The target is a RelE/StbE family mRNA interferase toxin from a type II toxin-antitoxin system of the Patescibacteria group, possibly a single domain of it: MHLRTLTVRLKMSSIKSKRIEFTNLFNKQRDSAPLDVKIAFRDALELFLEHPTHAALRNHTLAGKYAGVHSIDVTADWRALYRKESEQIIFVALGTHAELYG

The starting binder is a nanobody of 123 residues: QVQLQESGGGLVQAGGSLRLSCAASGQTSSLRRMGWFRQAPGKEREFVALIHLSFDDTYYADSVQGRFTISRDNAETTVYLQMNSLKPEDTAVYYCAAAVYRVGGGLEDFDYWGQGTQVTVSS

Predicted starting complex, target first:
């Protein structure tokens, strides 16, 4: 009987041909995040689906141990990480800047 | 511009139910989320429930989880708060709020607020 975000399936955007998927790790990190971050992630995801290169997302590729991974802003301190594949976009991590890069 | 009008408040005995409505009018197509907040006398305004209009995802404060349900009309920009198993501590002015798109905003970062509707739960 949970009315939490994690039980609702994500709709694929008709503008994008790719499916949006979430790893088990991402889901665990989302479940443990503060409520305001959970809500903020949905805001960021909506913008990402409509305009993935929008300046507010600061969407960019990462280097080093995260080569091939992309980052978008969720809040001032929180980031969501994803990989782009031919048929899908996979969100792989959610955390603070320190948790992810520190 | 968006205007929000709450209705459905009133006096109810503990254990009872009320359904609040929030009708949005004006330039409503740009709204991305709507929610309910409440403020009891002498206390800070607190989050109650929120719905993302694009995904229909819902979120609740711990104090109301399982007792309150936020929902919306398919055809109109009207949001409802079904309040069941009411307790005296639910007594407050309930505010509807709505927001356009944003990234990096906080939980209470809403653009439009209603005037509020009083809910009083007697023991």
């Amino acid at each position: 009987m949970h009315l939490r975000t994690l039980t609702v399936r994500l709709k694929m955007s008709s503008i994008k041909s790719k499916r949006i998927e979430f790893t088990n790790l991402f889901n665990k990190q989302r479940d443990s995040a503060p409520l305001d971050v959970k809500i903020a992630f949905r805001d960021a995801l909506e913008l990402f689906l409509e305009h993935p290169t929008h300046a507010a997302l600061r969407n960019h590729t990462l280097a080093g141990k995260y080569a091939g991974v992309h980052s978008i802003d969720v809040t001032a301190d929180w980031r969501a990480l994803y990989r782009k594949e031919s048929e899908q976009i996979i969100f792989v991590a959610l955390g603070t800047h320190a948790e992810l890069y520190g | 511009q968006v205007q929000l009008q709450e209705s459905g408040g009133g006096l109810v005995q503990a254990g009872g139910s009320l359904r609040l409505s929030c009708a949005a009018s004006g330039q409503t197509s740009s709204l991305r989320r709507m929610g309910w907040f409440r403020q009891a006398p002498g206390k800070e305004r607190e989050f109650v429930a929120l719905i993302h209009l694009s995904f229909d995802d819902t979120y609740y404060a711990d104090s109301v989880q399982g007792r309150f349900t936020i929902s919306r009309d398919n055809a109109e920009t009207t949001v409802y708060l079904q309040m069941n198993s009411l307790k005296p501590e639910d007594t407050a002015v309930y505010y509807c709020a709505a927001a356009v798109y944003r990234v990096g905003g906080g939980l209470e970062d809403f653009d439009y607020w209603g005037q509020g509707t009083q809910v009083t739960v007697s023991s």

The site is mainly helical. Along the target's stretch from Leu35 to Glu50, hydrophobic Leu35, Ile39, Leu47 and Leu49 alternate with acidic Asp36, Asp43, Glu46 and Glu50 and basic Lys38 and Arg42. Nearby are Leu6 and Val8 in strand structure, helical Ala56, and loop residues His51 and Val74. Numbering runs sequentially along each chain and follows no antibody scheme.

All structures and effects on binding here are computed predictions, not measurements. Each design is made from the best one so far, called the reference, and compared with it. Mutations are always in the binder.

Q: Does Arg33 to His, in CDR1, leave predicted binding better or worse than in the starting design?

A: Worse. Arg33 forms a salt bridge with the target's Asp43, and with histidine the complex has no reliable pose. Histidine is shorter and mostly uncharged, so it probably cannot replace that bridge. Arg33 stays.

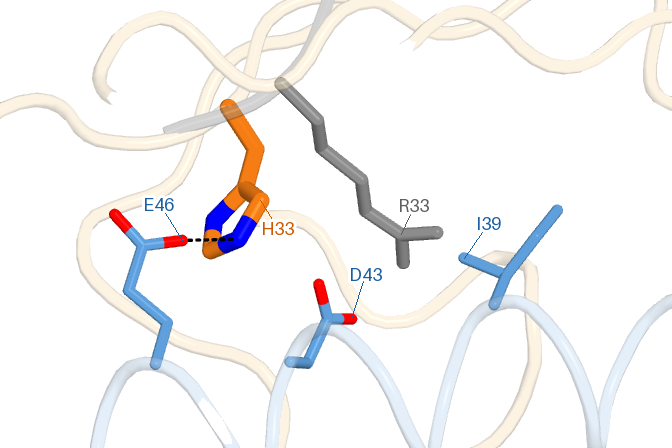
Arg33 to His near the target's Ile39, Asp43 and Glu46, with the old side chain gray, the new one orange and target residues blue. Here and below, any dashes link polar atoms that lie close in one sampled model; the description keeps to bonds found in a majority of the models.

Q: Would Tyr101 to Phe, in CDR3, make a stronger or a weaker candidate?

A: Neither; predicted binding seems equivalent. Tyrosine packs against the target's Asp43 and Leu47 and hydrogen-bonds to the Asp43 backbone. Phenylalanine keeps the packing without the bond, suggesting that the hydroxyl adds little. The reference is unchanged.

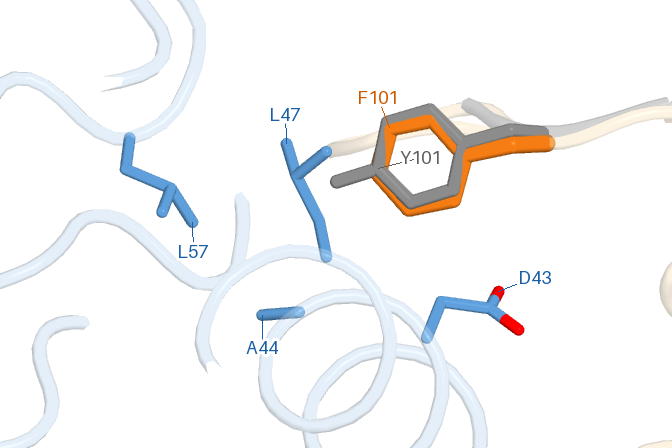
Tyr101 to Phe, with the target's Asp43, Ala44 and Leu47.

Q: Is Asp57 to Tyr, in CDR2, predicted to bind better, worse or the same?

A: Far worse. Asp57 lies against the target's Arg42 in a salt bridge. Tyrosine removes the charge and adds bulk, either of which might explain why no dependable pose emerges. Asp57 stays.

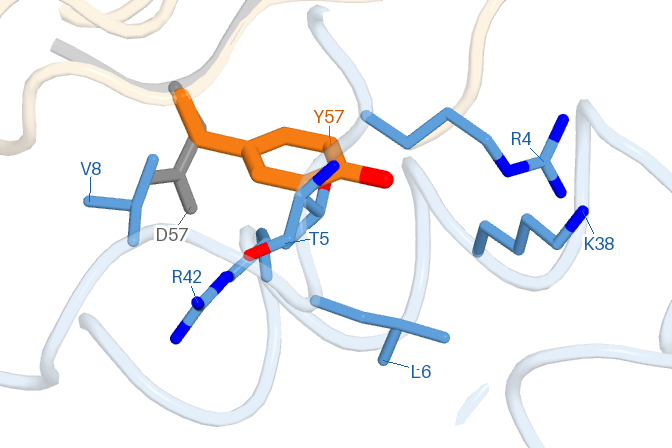
Asp57 to Tyr, laid onto the reference pose, with the target's Leu6, Lys38 and Arg42.

Q: Does His52 to Tyr, in CDR2, leave predicted binding better or worse?

A: Far better. Histidine packs against the target's Ile39 and Arg42 and hydrogen-bonds to Asp43. Tyrosine keeps the bond to Asp43, packs against Arg42 and Asp43, and adds a hydrogen bond to the Ile39 backbone. The longer aromatic side chain seems to seat better on the helix.

Other binder residues adjust too. Ser54 gains a hydrogen bond to the target's Arg42, Tyr59 packs against that same arginine, and Arg102 meets the target's Asp43. The binder's Phe55 leaves Arg42 and now rests on the target's Leu6 and Val8. This design becomes the reference.

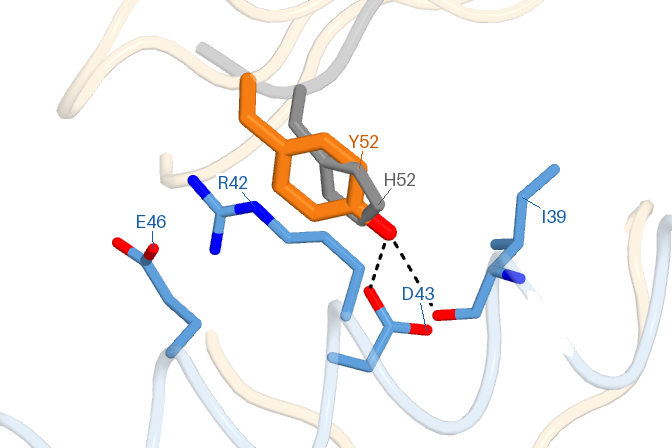
His52 to Tyr, with the target's Ile39, Arg42, Asp43 and Glu46.

Q: Would Leu50 to Ser with Phe55 to Trp, both in CDR2, make a stronger or a weaker candidate?

A: Much weaker, by prediction. The binder's Leu50 covers the target's Ile39, while Phe55 sits on its Leu6 and Val8. Serine gives up hydrophobic surface and tryptophan needs more room. The double mutant cannot be placed with confidence, and either change could be responsible. Neither is kept.

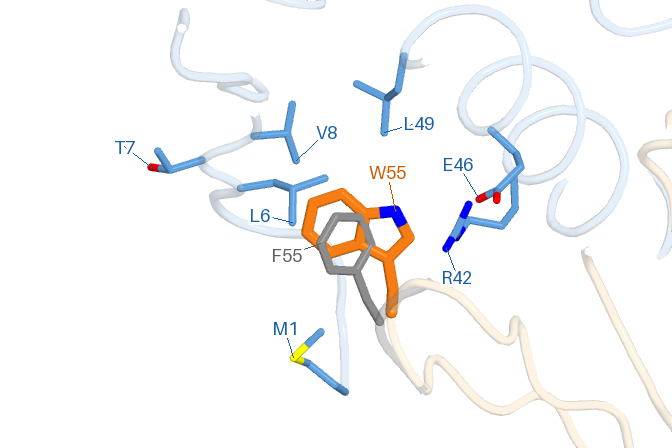
Phe55 to Trp, laid onto the reference pose, with the target's Leu6, Val8, Arg42 and Leu49.

Q: Is Asp57 to Asn predicted to bind better, worse or the same?

A: Far worse. Asparagine is nearly the size of aspartate but cannot form the salt bridge with the target's Arg42, and the pose becomes uncertain. Since a bulky and a similarly sized neutral residue both fare badly, the negative charge is probably what matters. Asp57 stays.

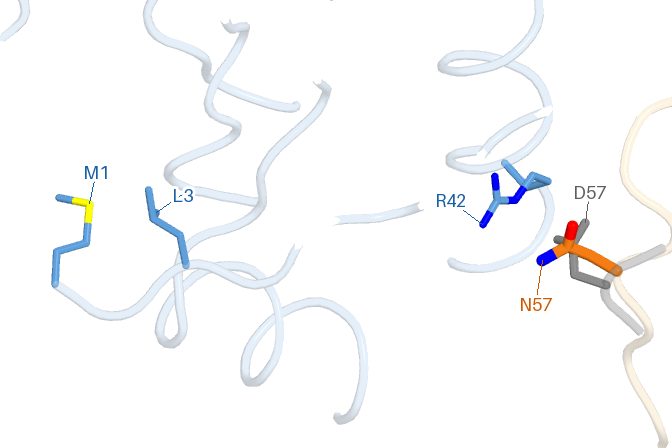
Asp57 to Asn, with the target's Met1, Leu3 and Arg42.

Q: Does Tyr52 to Ser leave predicted binding better or worse?

A: Far worse, and no trustworthy pose remains. Serine has a hydroxyl, but is presumably too short to reach the target's Asp43 and Ile39 backbone, and it has no ring to lay against Arg42. The order of tyrosine, then histidine, then serine suggests a need for both reach and packing surface. Tyr52 stays.

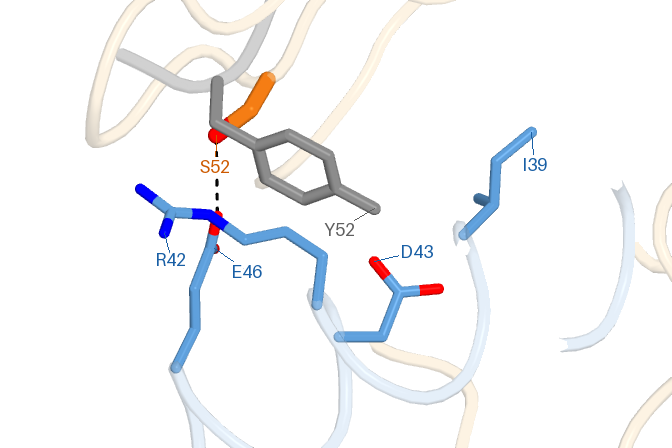
Tyr52 to Ser, with the target's Ile39, Arg42, Asp43 and Glu46.

Q: Would Arg32 to Asn, in CDR1, with Phe55 to Trp make a stronger or a weaker candidate?

A: Much weaker, the prediction says. In the reference, Arg32 packs against the target's Glu46, whereas asparagine only grazes Asp43 and Glu46. Trp55 keeps the target's Leu6 but trades Val8 for Arg42 and Leu49, and the binder's Arg102 loses touch with Asp43. Tryptophan has now appeared in two poor designs, but never alone, so its share of the blame is unknown. The reference stands.

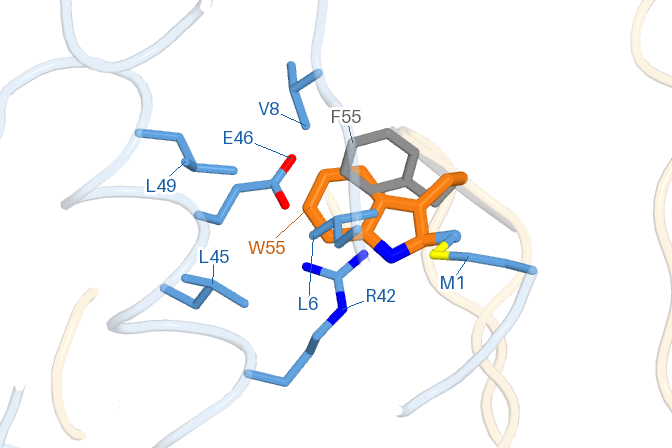
Phe55 to Trp, with the target's Leu6, Val8, Arg42 and Leu49.

Q: Is Tyr59 to Glu, in CDR2, predicted to bind better, worse or the same?

A: Far worse. Tyr59 spreads over the target's Leu35, Ile39 and Arg42, and with glutamate the binder finds no convincing placement. An acid might seem suited to Arg42, but it likely gives poor cover to the hydrophobic residues alongside. Tyr59 stays.

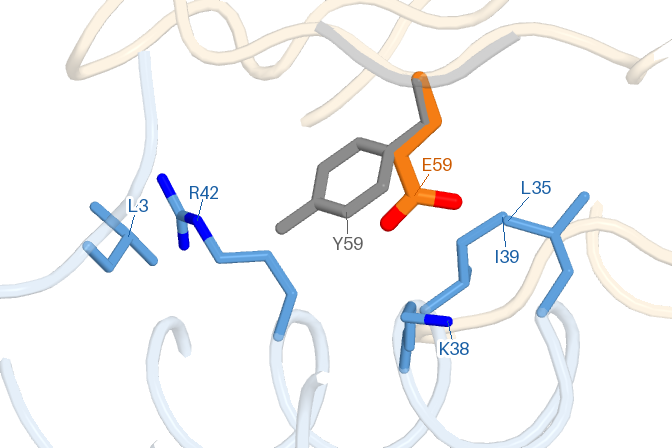
Tyr59 to Glu, laid onto the reference pose, with the target's Leu35, Lys38, Ile39 and Arg42.

Q: Does Arg33 to Asn leave predicted binding better or worse?

A: Far worse. The salt bridge to the target's Asp43 dwindles to a glancing contact, and the pose shifts. The binder's Ser54 loses its hydrogen bond to the target's Arg42, while its Phe55 and Tyr101 come away from the target's Leu6 and Glu50, respectively. Together with the histidine result, this suggests that a long, positive side chain here helps hold the whole binder in place. Arg33 stays.

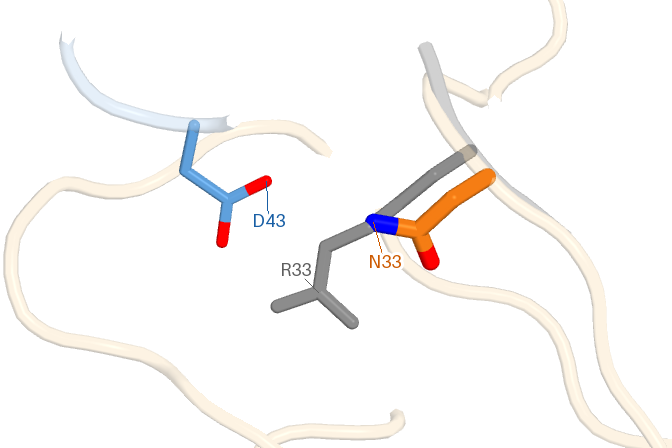
Arg33 to Asn, with the target's Asp43.

Q: Would Leu107 to Arg, in CDR3, make a stronger or a weaker candidate?

A: Stronger, by prediction. Leucine touches the target's Ile39. Arginine instead packs against Leu35 and Asp36, forms a salt bridge with Asp36, and hydrogen-bonds to it through the binder's backbone. The binder's Val103 also trades the target's Leu47 for Asp73. Engaging the Asp36 end of the helix plausibly explains the gain, though the role of the charge itself is not established. This design becomes the reference.

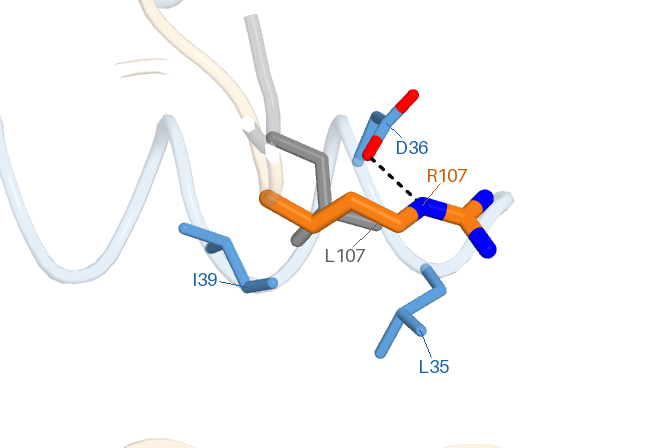
Leu107 to Arg, with the target's Leu35, Asp36 and Ile39.

Q: Is Ser54 to Asn, in CDR2, with Arg107 to Tyr predicted to bind better, worse or the same?

A: Far worse. Asn54 hydrogen-bonds to the target's Arg42 and Glu46 just as serine does. Tyr107 packs against the target's Leu35, Asp36 and Ile39, but loses both the salt bridge and the backbone hydrogen bond to Asp36. Elsewhere, the binder's Arg32 gains a salt bridge with Glu46, and Val103 moves from the target's Asp73 back to Leu47. The losses at Asp36 are a possible cause, but neither mutation is tested alone. Both are dropped.

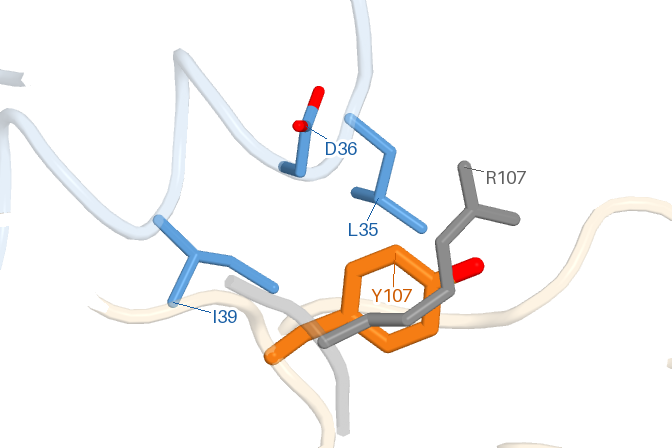
Arg107 to Tyr, with the target's Leu35, Asp36 and Ile39.

Q: Does Ser54 to Arg with Tyr101 to Leu leave predicted binding better or worse?

A: Better. Arg54 replaces serine's hydrogen bonds with packing against the target's Glu46 and Leu49 and salt bridges to Glu46 and Glu50. Tyr101 by now lies against the target's Glu46, Leu47, Glu50 and His51, and leucine keeps all but His51. The binder's Arg32 also gains a salt bridge with Glu50.

In exchange, the binder's Val103 leaves the target's Asp73, and Gly104 loses its backbone hydrogen bond with the target's Val74. More positive charge facing the glutamates is a plausible benefit, although the credit cannot be divided between the mutations. Both enter the new reference.

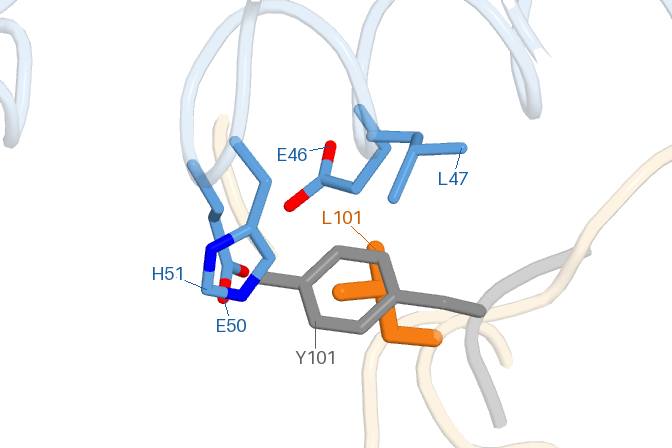
Tyr101 to Leu, with the target's Glu46, Leu47, Glu50 and His51.

Q: Would Arg107 to Val make a stronger or a weaker candidate?

A: Neither; it is predicted to be about equivalent. Valine gives up the salt bridge to the target's Asp36, but packs against Leu35 and Ile39 and keeps the backbone hydrogen bond to Asp36. The charge therefore seems dispensable. That backbone bond, present with arginine and valine but absent with leucine and tyrosine, may matter more. The reference keeps Arg107.

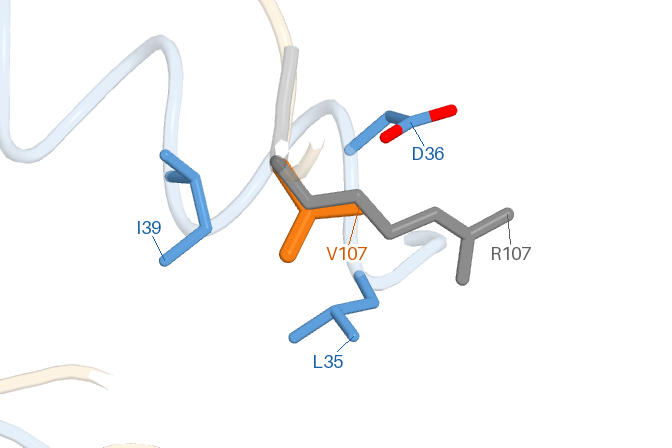
Arg107 to Val, with the target's Leu35, Asp36 and Ile39.

Q: Is Arg32 to His with Val103 to Leu, in CDR3, predicted to bind better, worse or the same?

A: Worse. His32 still packs against the target's Glu46 and adds a hydrogen bond to Asp43, but the salt bridge with Glu50 is gone. Leu103 keeps valine's contacts with the target's Leu47 and Ala56 and extends to Asp43 and Ala44. Meanwhile the binder's Leu101 leaves Glu50 and its Arg102 leaves Asp43. Lost charge or crowding in CDR3 could each outweigh the new contacts. Neither mutation is kept.

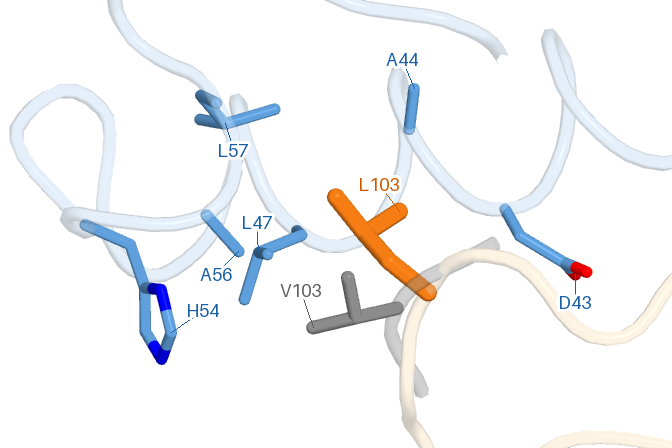
Val103 to Leu, with the target's Asp43, Ala44, Leu47 and Ala56.

Q: Does Arg102 to Glu, in CDR3, leave predicted binding better or worse?

A: Far worse. Arg102 rests against the target's Asp43 without forming a salt bridge, yet reversing its charge leaves no credible pose. Glutamate is probably repelled by this acidic part of the helix. Arg102 stays.

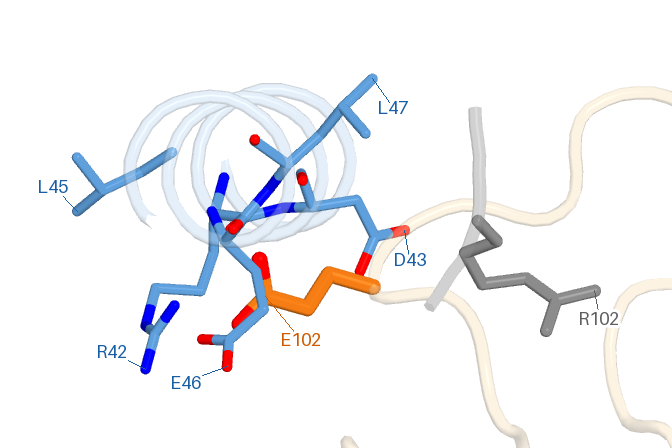
Arg102 to Glu, laid onto the reference pose, with the target's Arg42, Asp43 and Glu46.

Q: Would Arg54 to Gly with Phe55 to Tyr make a stronger or a weaker candidate?

A: Weaker, by prediction. Gly54 makes no lasting contact, giving up arginine's packing and its salt bridges to the target's Glu46 and Glu50. Tyr55 stays on the target's Leu6 and Val8 but lacks phenylalanine's contact with Leu49. The lost bridges are a likely cause, though the added hydroxyl could contribute. The reference stands.

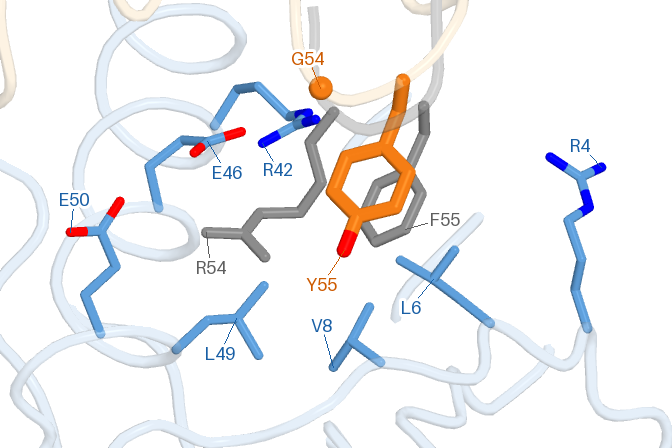
Arg54 to Gly and Phe55 to Tyr, with the target's Leu6, Val8, Glu46, Leu49 and Glu50.

The best design overall carries His52 to Tyr, Ser54 to Arg, Tyr101 to Leu and Leu107 to Arg. It is predicted to bind far better than the start, with a confidently modelled interface.

Its sequence is: QVQLQESGGGLVQAGGSLRLSCAASGQTSSLRRMGWFRQAPGKEREFVALIYLRFDDTYYADSVQGRFTISRDNAETTVYLQMNSLKPEDTAVYYCAAAVLRVGGGREDFDYWGQGTQVTVSS

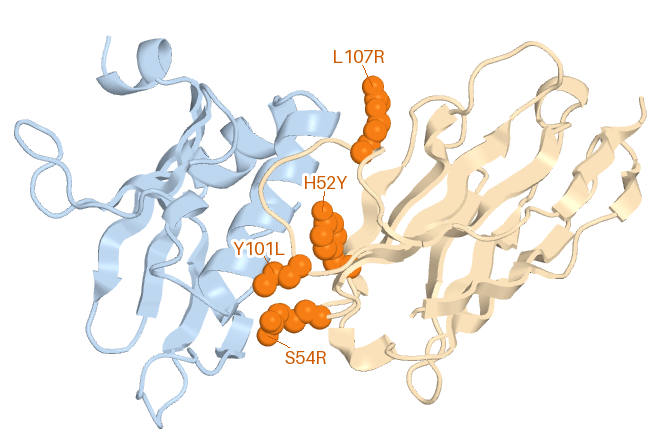
The whole final complex, with the target pale blue, the binder pale orange and side chains that differ from the start as orange spheres.

The predictions favor a binder that matches the charges along the target's helix. The clearest preferences are for the binder's Arg33 facing the target's Asp43, Asp57 facing Arg42, and Tyr52 reaching Asp43 and the Ile39 backbone. Arginines at binder positions 32 and 54 suit the target's Glu46 and Glu50, though that evidence comes from paired mutations.

Hydrophobic cover completes the modelled interface. The binder's Phe47, Leu50 and Tyr59 lie over the target's Leu35 and Ile39, its Phe55 over Leu6, Val8 and Leu49, and its Val103 over Leu47 and Ala56. Position 101 appears to need packing surface more than a hydroxyl, and position 107 accepts arginine or valine, both with a backbone hydrogen bond to the target's Asp36.

The predictions disfavor shorter, neutral residues at binder position 33, loss of the charge at 57, a small side chain at 52, and glutamate at 59 or 102. Tryptophan at 55 deserves caution, although it is only ever tested alongside another mutation.